# Binder mutations against holo-[acyl-carrier-protein] synthase

The target was holo-[acyl-carrier-protein] synthase from an unclassified Oleiphilus.

Target sequence: MIGVGVDLLKIERIEKAMSNNPERFPEKVLSDAELTEFVRLDRGQENFVAKRFAVKEAVAKALGTGFSSGVSWRDISLQHDSNGKPVVTLTDGAQSRFEELNASSLEISLSDDAGFVIAYANLS

Starting minibinder: QHLSAATVERYRRIPEKFLALVEEMLEEQGISEEDRKKIMKIAMKVLKELIKRLIEEELEKEEEAQ

This is the structural model for those sequences.
């Protein structure tokens, strides 16, 4: 176990941020791939952003940097495999940090309920 | 045996670390006692799923190596 990160997020925080900046806030948080998916949503925009915000915070903590040292929000993308399992893809500065730590895997888990999201990231 | 003692011990440490971090965040954010109960239920779901997947992956690796 090289690094661990947890994020606890009240979804209302994301709702307020998006109400204030409905275009700019998602653009700051989401990767290009995630933003492409986001703009096609009919509903659930706040939940979509909240889950990704929480996962990216957890991953950045597991990397030991937060969003500093070349690690950016857009370097981390949450996708899902054919079974619906959440999978994180790293690029650019986040991928470089992953390699710098000699990591071989990044496992994530998340759940949301009752207006909260918890995300967990384990770097091995 | 399918799971080594070292693997089992490592998986005991994951719950301790995860829950300690959740507790730290509950205190930092000033979460109400009512919301704390909701959050701990979510935390247990996250932990159960993570442990289940880690155990399944370890068993699959052992089967493939044989």
């Amino acid at each position: 176990m090289i690094g661990v990160g947890v994020d606890l997020l009240k979804i209302e925080r994301i709702e307020k941020a998006m109400s204030n900046n409905p275009e700019r806030f998602p653009e700051k948080v989401l990767s290009d791939a995630e933003l492409t998916e986001f703009v096609r949503l009919d509903r659930g925009q706040e939940n979509f952003v909240a889950k990704r915000f929480a996962v990216k915070e957890a991953v950045a903590k597991a990397l030991g940097t937060g969003f500093s040292s070349g690690v950016s929000w857009r370097d981390i993308s949450l996708q899902h495999d054919s079974n619906g399992k959440p999978v994180v893809t790293l690029t650019d500065g986040a991928q470089s940090r992953f390699e710098e730590l000699n990591a071989s895997s990044l496992e994530i888990s998340l759940s949301d309920d009752a207006g909260f999201v918890i995300a967990y990231a384990n770097l091995s | 045996q399918h799971l080594s003692a070292a693997t089992v011990e490592r998986y005991r440490r994951i719950p301790e670390k995860f829950l300690a971090l959740v507790e730290e965040m509950l205190e930092e954010q000033g979460i109400s006692e009512e919301d704390r109960k909701k959050i701990m239920k979510i935390a247990m779901k996250v932990l159960k799923e993570l442990i289940k997947r880690l155990i399944e992956e370890e068993l699959e690796k052992e089967e493939e190596a044989q």

All structures and binding outcomes were computational predictions, not measurements.

## V46I

The modelled interface improved with V46I, in the binder's second helix. V46 had rested against the target's strand residues S109, L110, S111 and I118, and isoleucine kept the last three. Elsewhere, binder E49 gained a hydrogen bond to target S109, and binder L26 reached target L8. The extra carbon may have filled the space over the sheet more snugly. This variant became the running best.

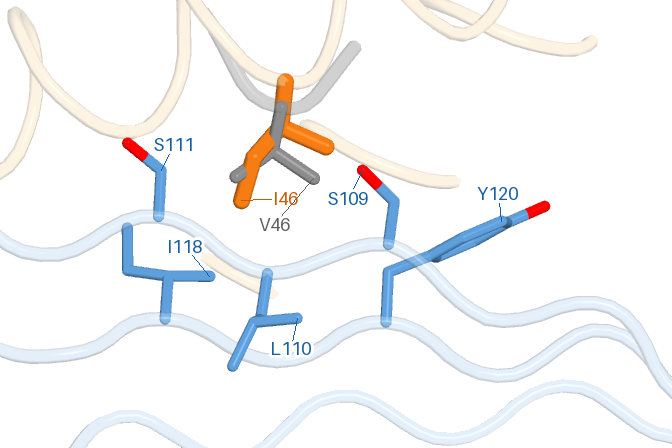
V46I beside target S109, L110, S111 and I118, with the old side chain gray, the new one orange and target residues blue. Only one of the repeated predictions is pictured each time, with dashes for its possible hydrogen bonds; some don't hold up in repeat predictions, and the text doesn't count them.

## Q29N

Q29N, in the first helix, was predicted to be neutral. Glutamine had touched target L8 and hydrogen-bonded to its backbone, whereas the shorter asparagine made no lasting contact. Binder L26 also left L8, while binder K17 met target V4, possibly offsetting the losses. The running best kept Q29.

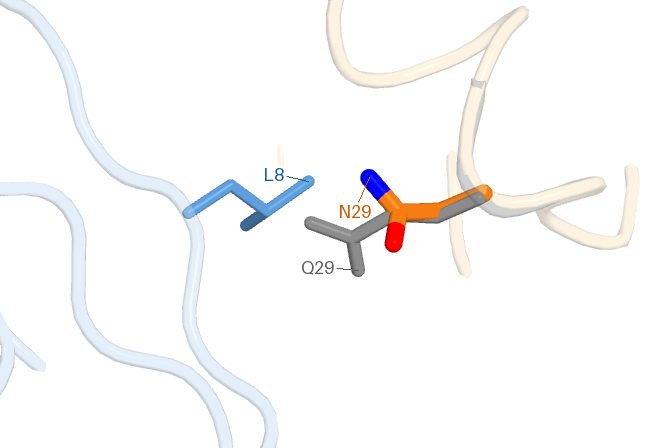
Q29N beside target L8.

## I42V

With I42V, the modelled interface deteriorated. From the second helix, I42 had spanned target S111, D113, F116 and I118. Valine exchanged the aromatic F116 for D112, and binder I39 lost contact with target I118. Thinner coverage of these hydrophobic residues probably accounted for the decline, and I42 stayed.

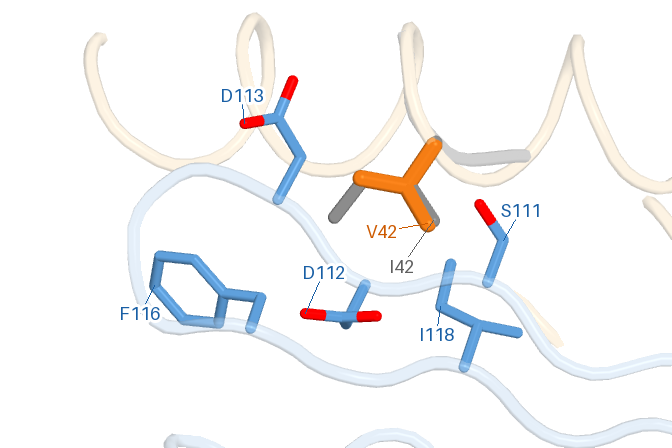
I42V with target S111, D112, D113, F116 and I118.

## A43G

The neighbouring mutation A43G was predicted to be deleterious and was dropped. Both residues only grazed target I118, and the sole loss was the contact between binder L26 and target L8. The local contacts explained little, but glycine's flexibility may have destabilized the second helix.

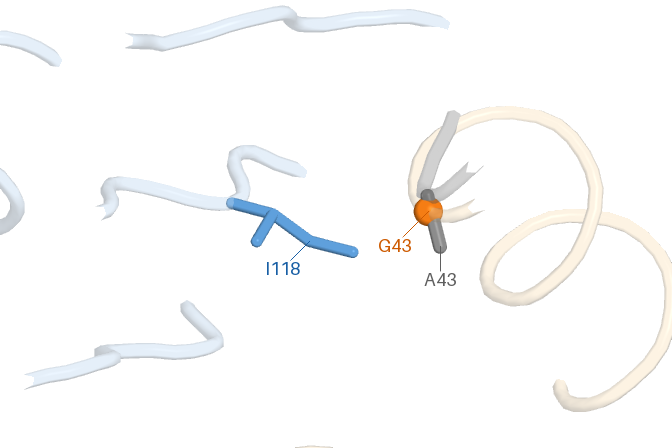
A43G near target I118.

## L50F

The modelled interface deteriorated when L50F put an aromatic ring in the second helix. Like leucine, phenylalanine lay against target Y120. Binder K17 gained a contact with target V4, but two hydrogen bonds disappeared: binder E49 to target S109, and binder R53 to the backbone of target I108. The bulkier ring may have shifted this end of the helix. L50 was retained.

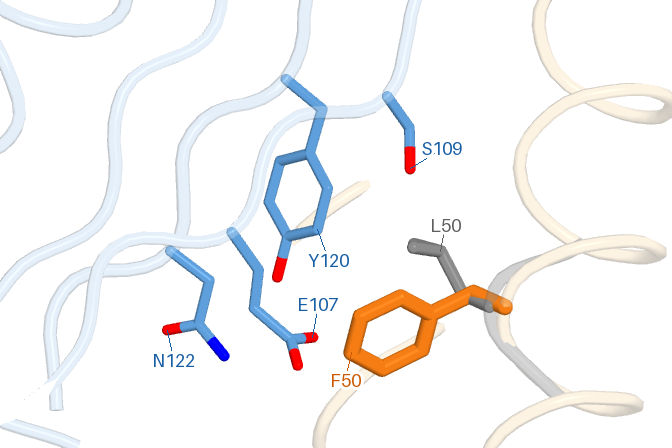
L50F with target E107, S109, Y120 and N122.

## K38A

K38A left the modelled interface essentially unchanged. The second-helix lysine had leaned on A114 in a target loop, which alanine scarcely reached, and binder L26 lost its contact with target L8. Neither contact seemed to contribute much. The mutation was not carried forward.

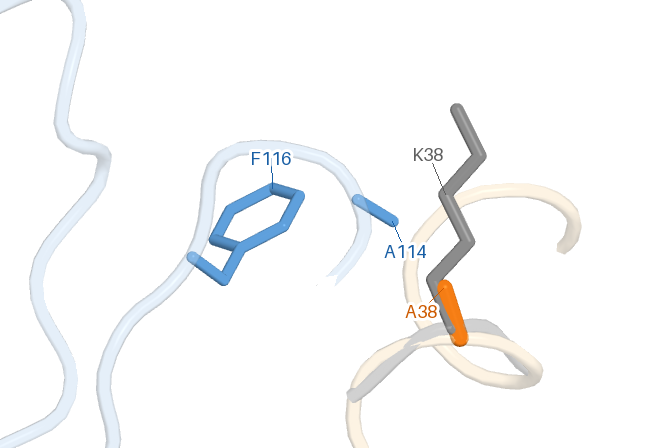
K38A near target A114 and F116.

## M25E

M25E, in the first helix, was predicted to be beneficial. In the running best, methionine had lain against target D7 and L8. Glutamate still touched L8 and added a hydrogen bond to its backbone, along with a salt bridge to target K61. Binder K17 also picked up target V4.

A carboxylate can accept a backbone hydrogen bond and pair with a lysine at once, and these gains apparently outweighed the nearby negative charge of target D7. M25E joined V46I in the running best.

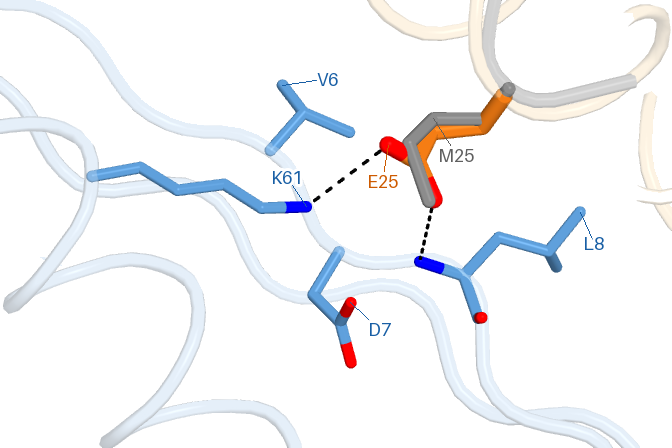
M25E among target V6, D7, L8 and K61.

## L50F with E25 present

On the updated running best, L50F was predicted to be deleterious. Leucine had contacted target Y120, but phenylalanine found no consistent partner. Binder E25 and R53 lost their hydrogen bonds to the target backbone at L8 and I108, respectively, suggesting that the ring disturbed the seating of both helices. The variant was set aside.

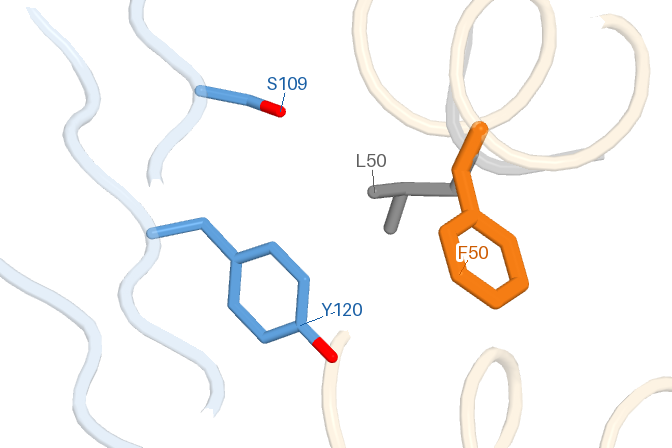
L50F near target S109 and Y120.

## I42E

The modelled interface deteriorated sharply with I42E. Glutamate formed a hydrogen bond to target S111, but gave up isoleucine's contacts with target F116 and I118 and placed a negative charge beside target D113. Binder F18 also lost target I118, and binder E25 lost its hydrogen bond to target L8.

Unlike E25, this glutamate had no salt bridge to compensate for an acidic neighbour. Repulsion probably compounded the loss of hydrophobic packing, which would explain why it fared worse than valine. I42 was kept.

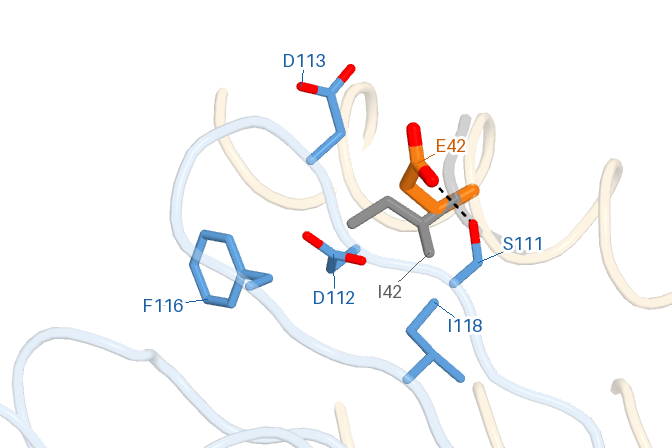
I42E with target S111, D113, F116 and I118.

## I39A

I39A was predicted to be strongly deleterious. This second-helix isoleucine had bridged target L8, F116 and I118, while alanine merely brushed L8 and I118. The losses spread: binder E25 no longer hydrogen-bonded to target L8, binder I31 left that same residue, and binder I46 left target L110.

A new salt bridge from binder D35 to target K10 and a contact between binder K38 and target F116 did not make up the difference. The truncation likely opened a gap in a hydrophobic cluster, and it was discarded.

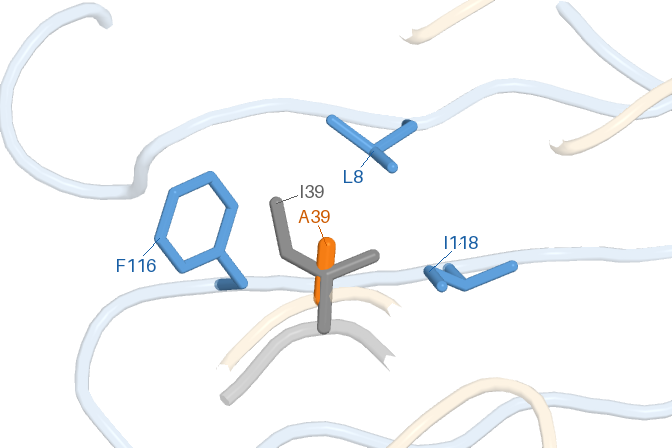
I39A facing target L8, F116 and I118.

## I39V

For I39V, the prediction was neutral. Valine held on to target L8 and F116 but not I118, and binder K38 gained a contact with F116. Set against the alanine result, this suggested that a branched hydrophobic side chain reaching L8 and F116 was sufficient. The running best retained I39.

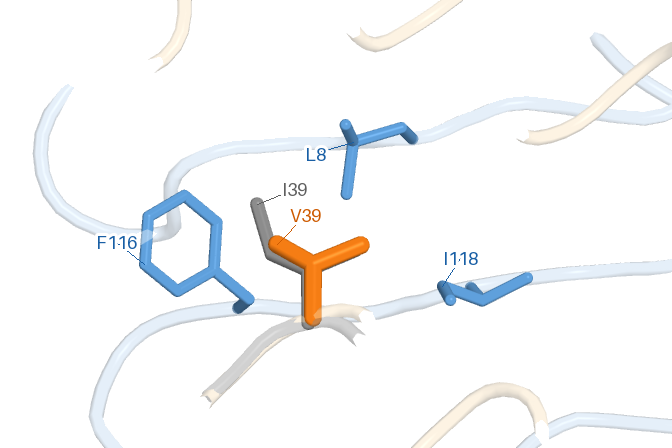
I39V facing target L8, F116 and I118.

## P15S

The modelled interface improved with P15S. Neither residue made a persistent contact with the target, and no other contacts changed, so they offered no explanation. Proline lacks the backbone amide hydrogen used in helical hydrogen bonding, and serine may have allowed a more regular first helix. P15S entered the running best alongside M25E and V46I.

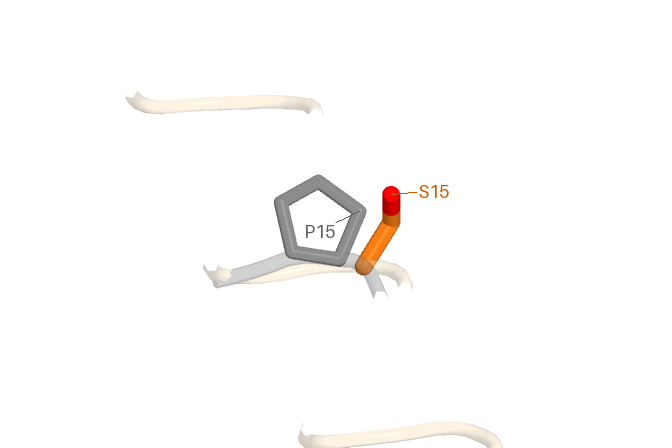
P15S, with no target residue close enough to be drawn.

## L50F with S15 and E25 present

In this background, L50F again caused the modelled interface to deteriorate. Contact with target Y120 survived, but the salt bridge between binder K45 and target D113 did not. The details differed among backgrounds, yet phenylalanine always cost a polar interaction elsewhere, consistent with a ring that was hard to accommodate. Leucine remained.

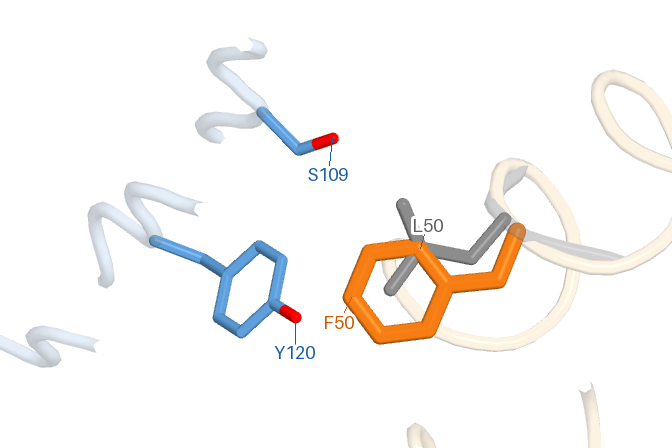
L50F beside target S109 and Y120.

## I46V

The reversion I46V was predicted to be deleterious. Valine kept target L110, S111 and I118 and regained S109. Binder L50 also reached target S109 and binder L26 reached target L8, while binder K17 lost target V4. Touching more residues thus did not ensure a better prediction, and isoleucine's larger volume may have mattered more. I46 stayed in place.

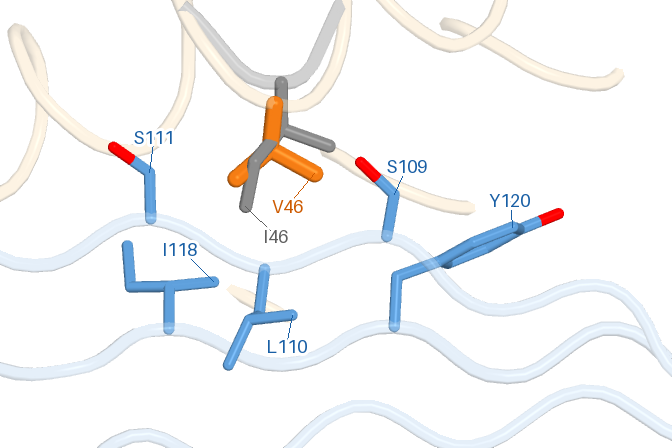
I46V with target S109, L110, S111 and I118.

## Q29N with S15 and E25 present

Q29N made no appreciable difference to the predicted outcome. Asparagine lost glutamine's hydrogen bond to the backbone of target L8 and only skimmed that residue, while binder E25 gained a contact with target V6. As before, the hydrogen bond from position 29 appeared dispensable. The running best was unchanged.

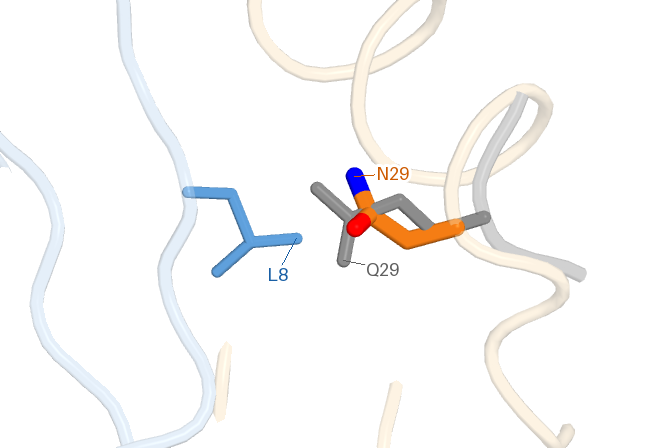
Q29N near target L8.

## K38E

The charge reversal K38E was predicted to be neutral. Glutamate preserved the contact with target A114 but sat near the acidic target D113. Meanwhile, two like-charge pairings disappeared: binder R53 with target K85, and binder E57 with target E107. These effects may have cancelled, although the alanine result also pointed to a tolerant position. K38 was kept.

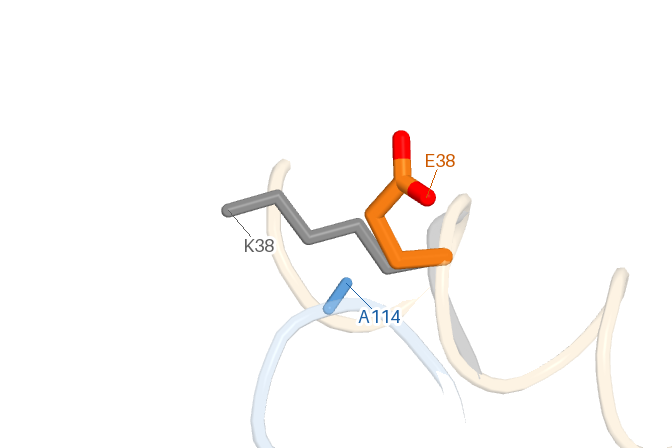
K38E beside target A114.

## The final design: P15S, M25E and V46I

The best design overall carried P15S, M25E and V46I. Its interface was modelled with confidence and was predicted to be far better than that of the starting design.

Final sequence: QHLSAATVERYRRISEKFLALVEEELEEQGISEEDRKKIMKIAMKILKELIKRLIEEELEKEEEAQ

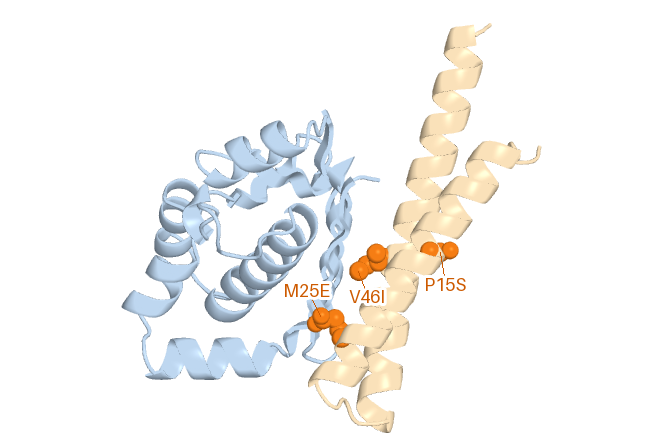
The final complex, with the target pale blue, the binder pale orange and the side chains changed by P15S, M25E and V46I as orange spheres.

## What the predictions favored

The predictions favored branched hydrophobic side chains from the binder's second helix against the target's strands. Binder position 39 needed isoleucine or valine over target L8 and F116. Position 42 did best with isoleucine against target F116 and I118, and position 46 with isoleucine against target L110, S111 and I118. At position 50, leucine suited target Y120 better than phenylalanine did. Binder F18 and L21 extended the hydrophobic surface over target V6, although neither was varied.

Among the polar contacts, the predictions favored glutamate at binder position 25, within reach of target K61 and the L8 backbone. Binder K45 and R53 formed salt bridges with target D113 and E107 in the final model, but their importance was not tested directly. Binder positions 29 and 38 tolerated the mutations tried.

The binder choices to avoid, according to the predictions, were alanine at 39, glutamate or valine at 42, valine at 46 and phenylalanine at 50. Residues that tend to disrupt helices were disfavored even where they had little or no target contact: serine was preferred to proline at 15, and alanine to glycine at 43.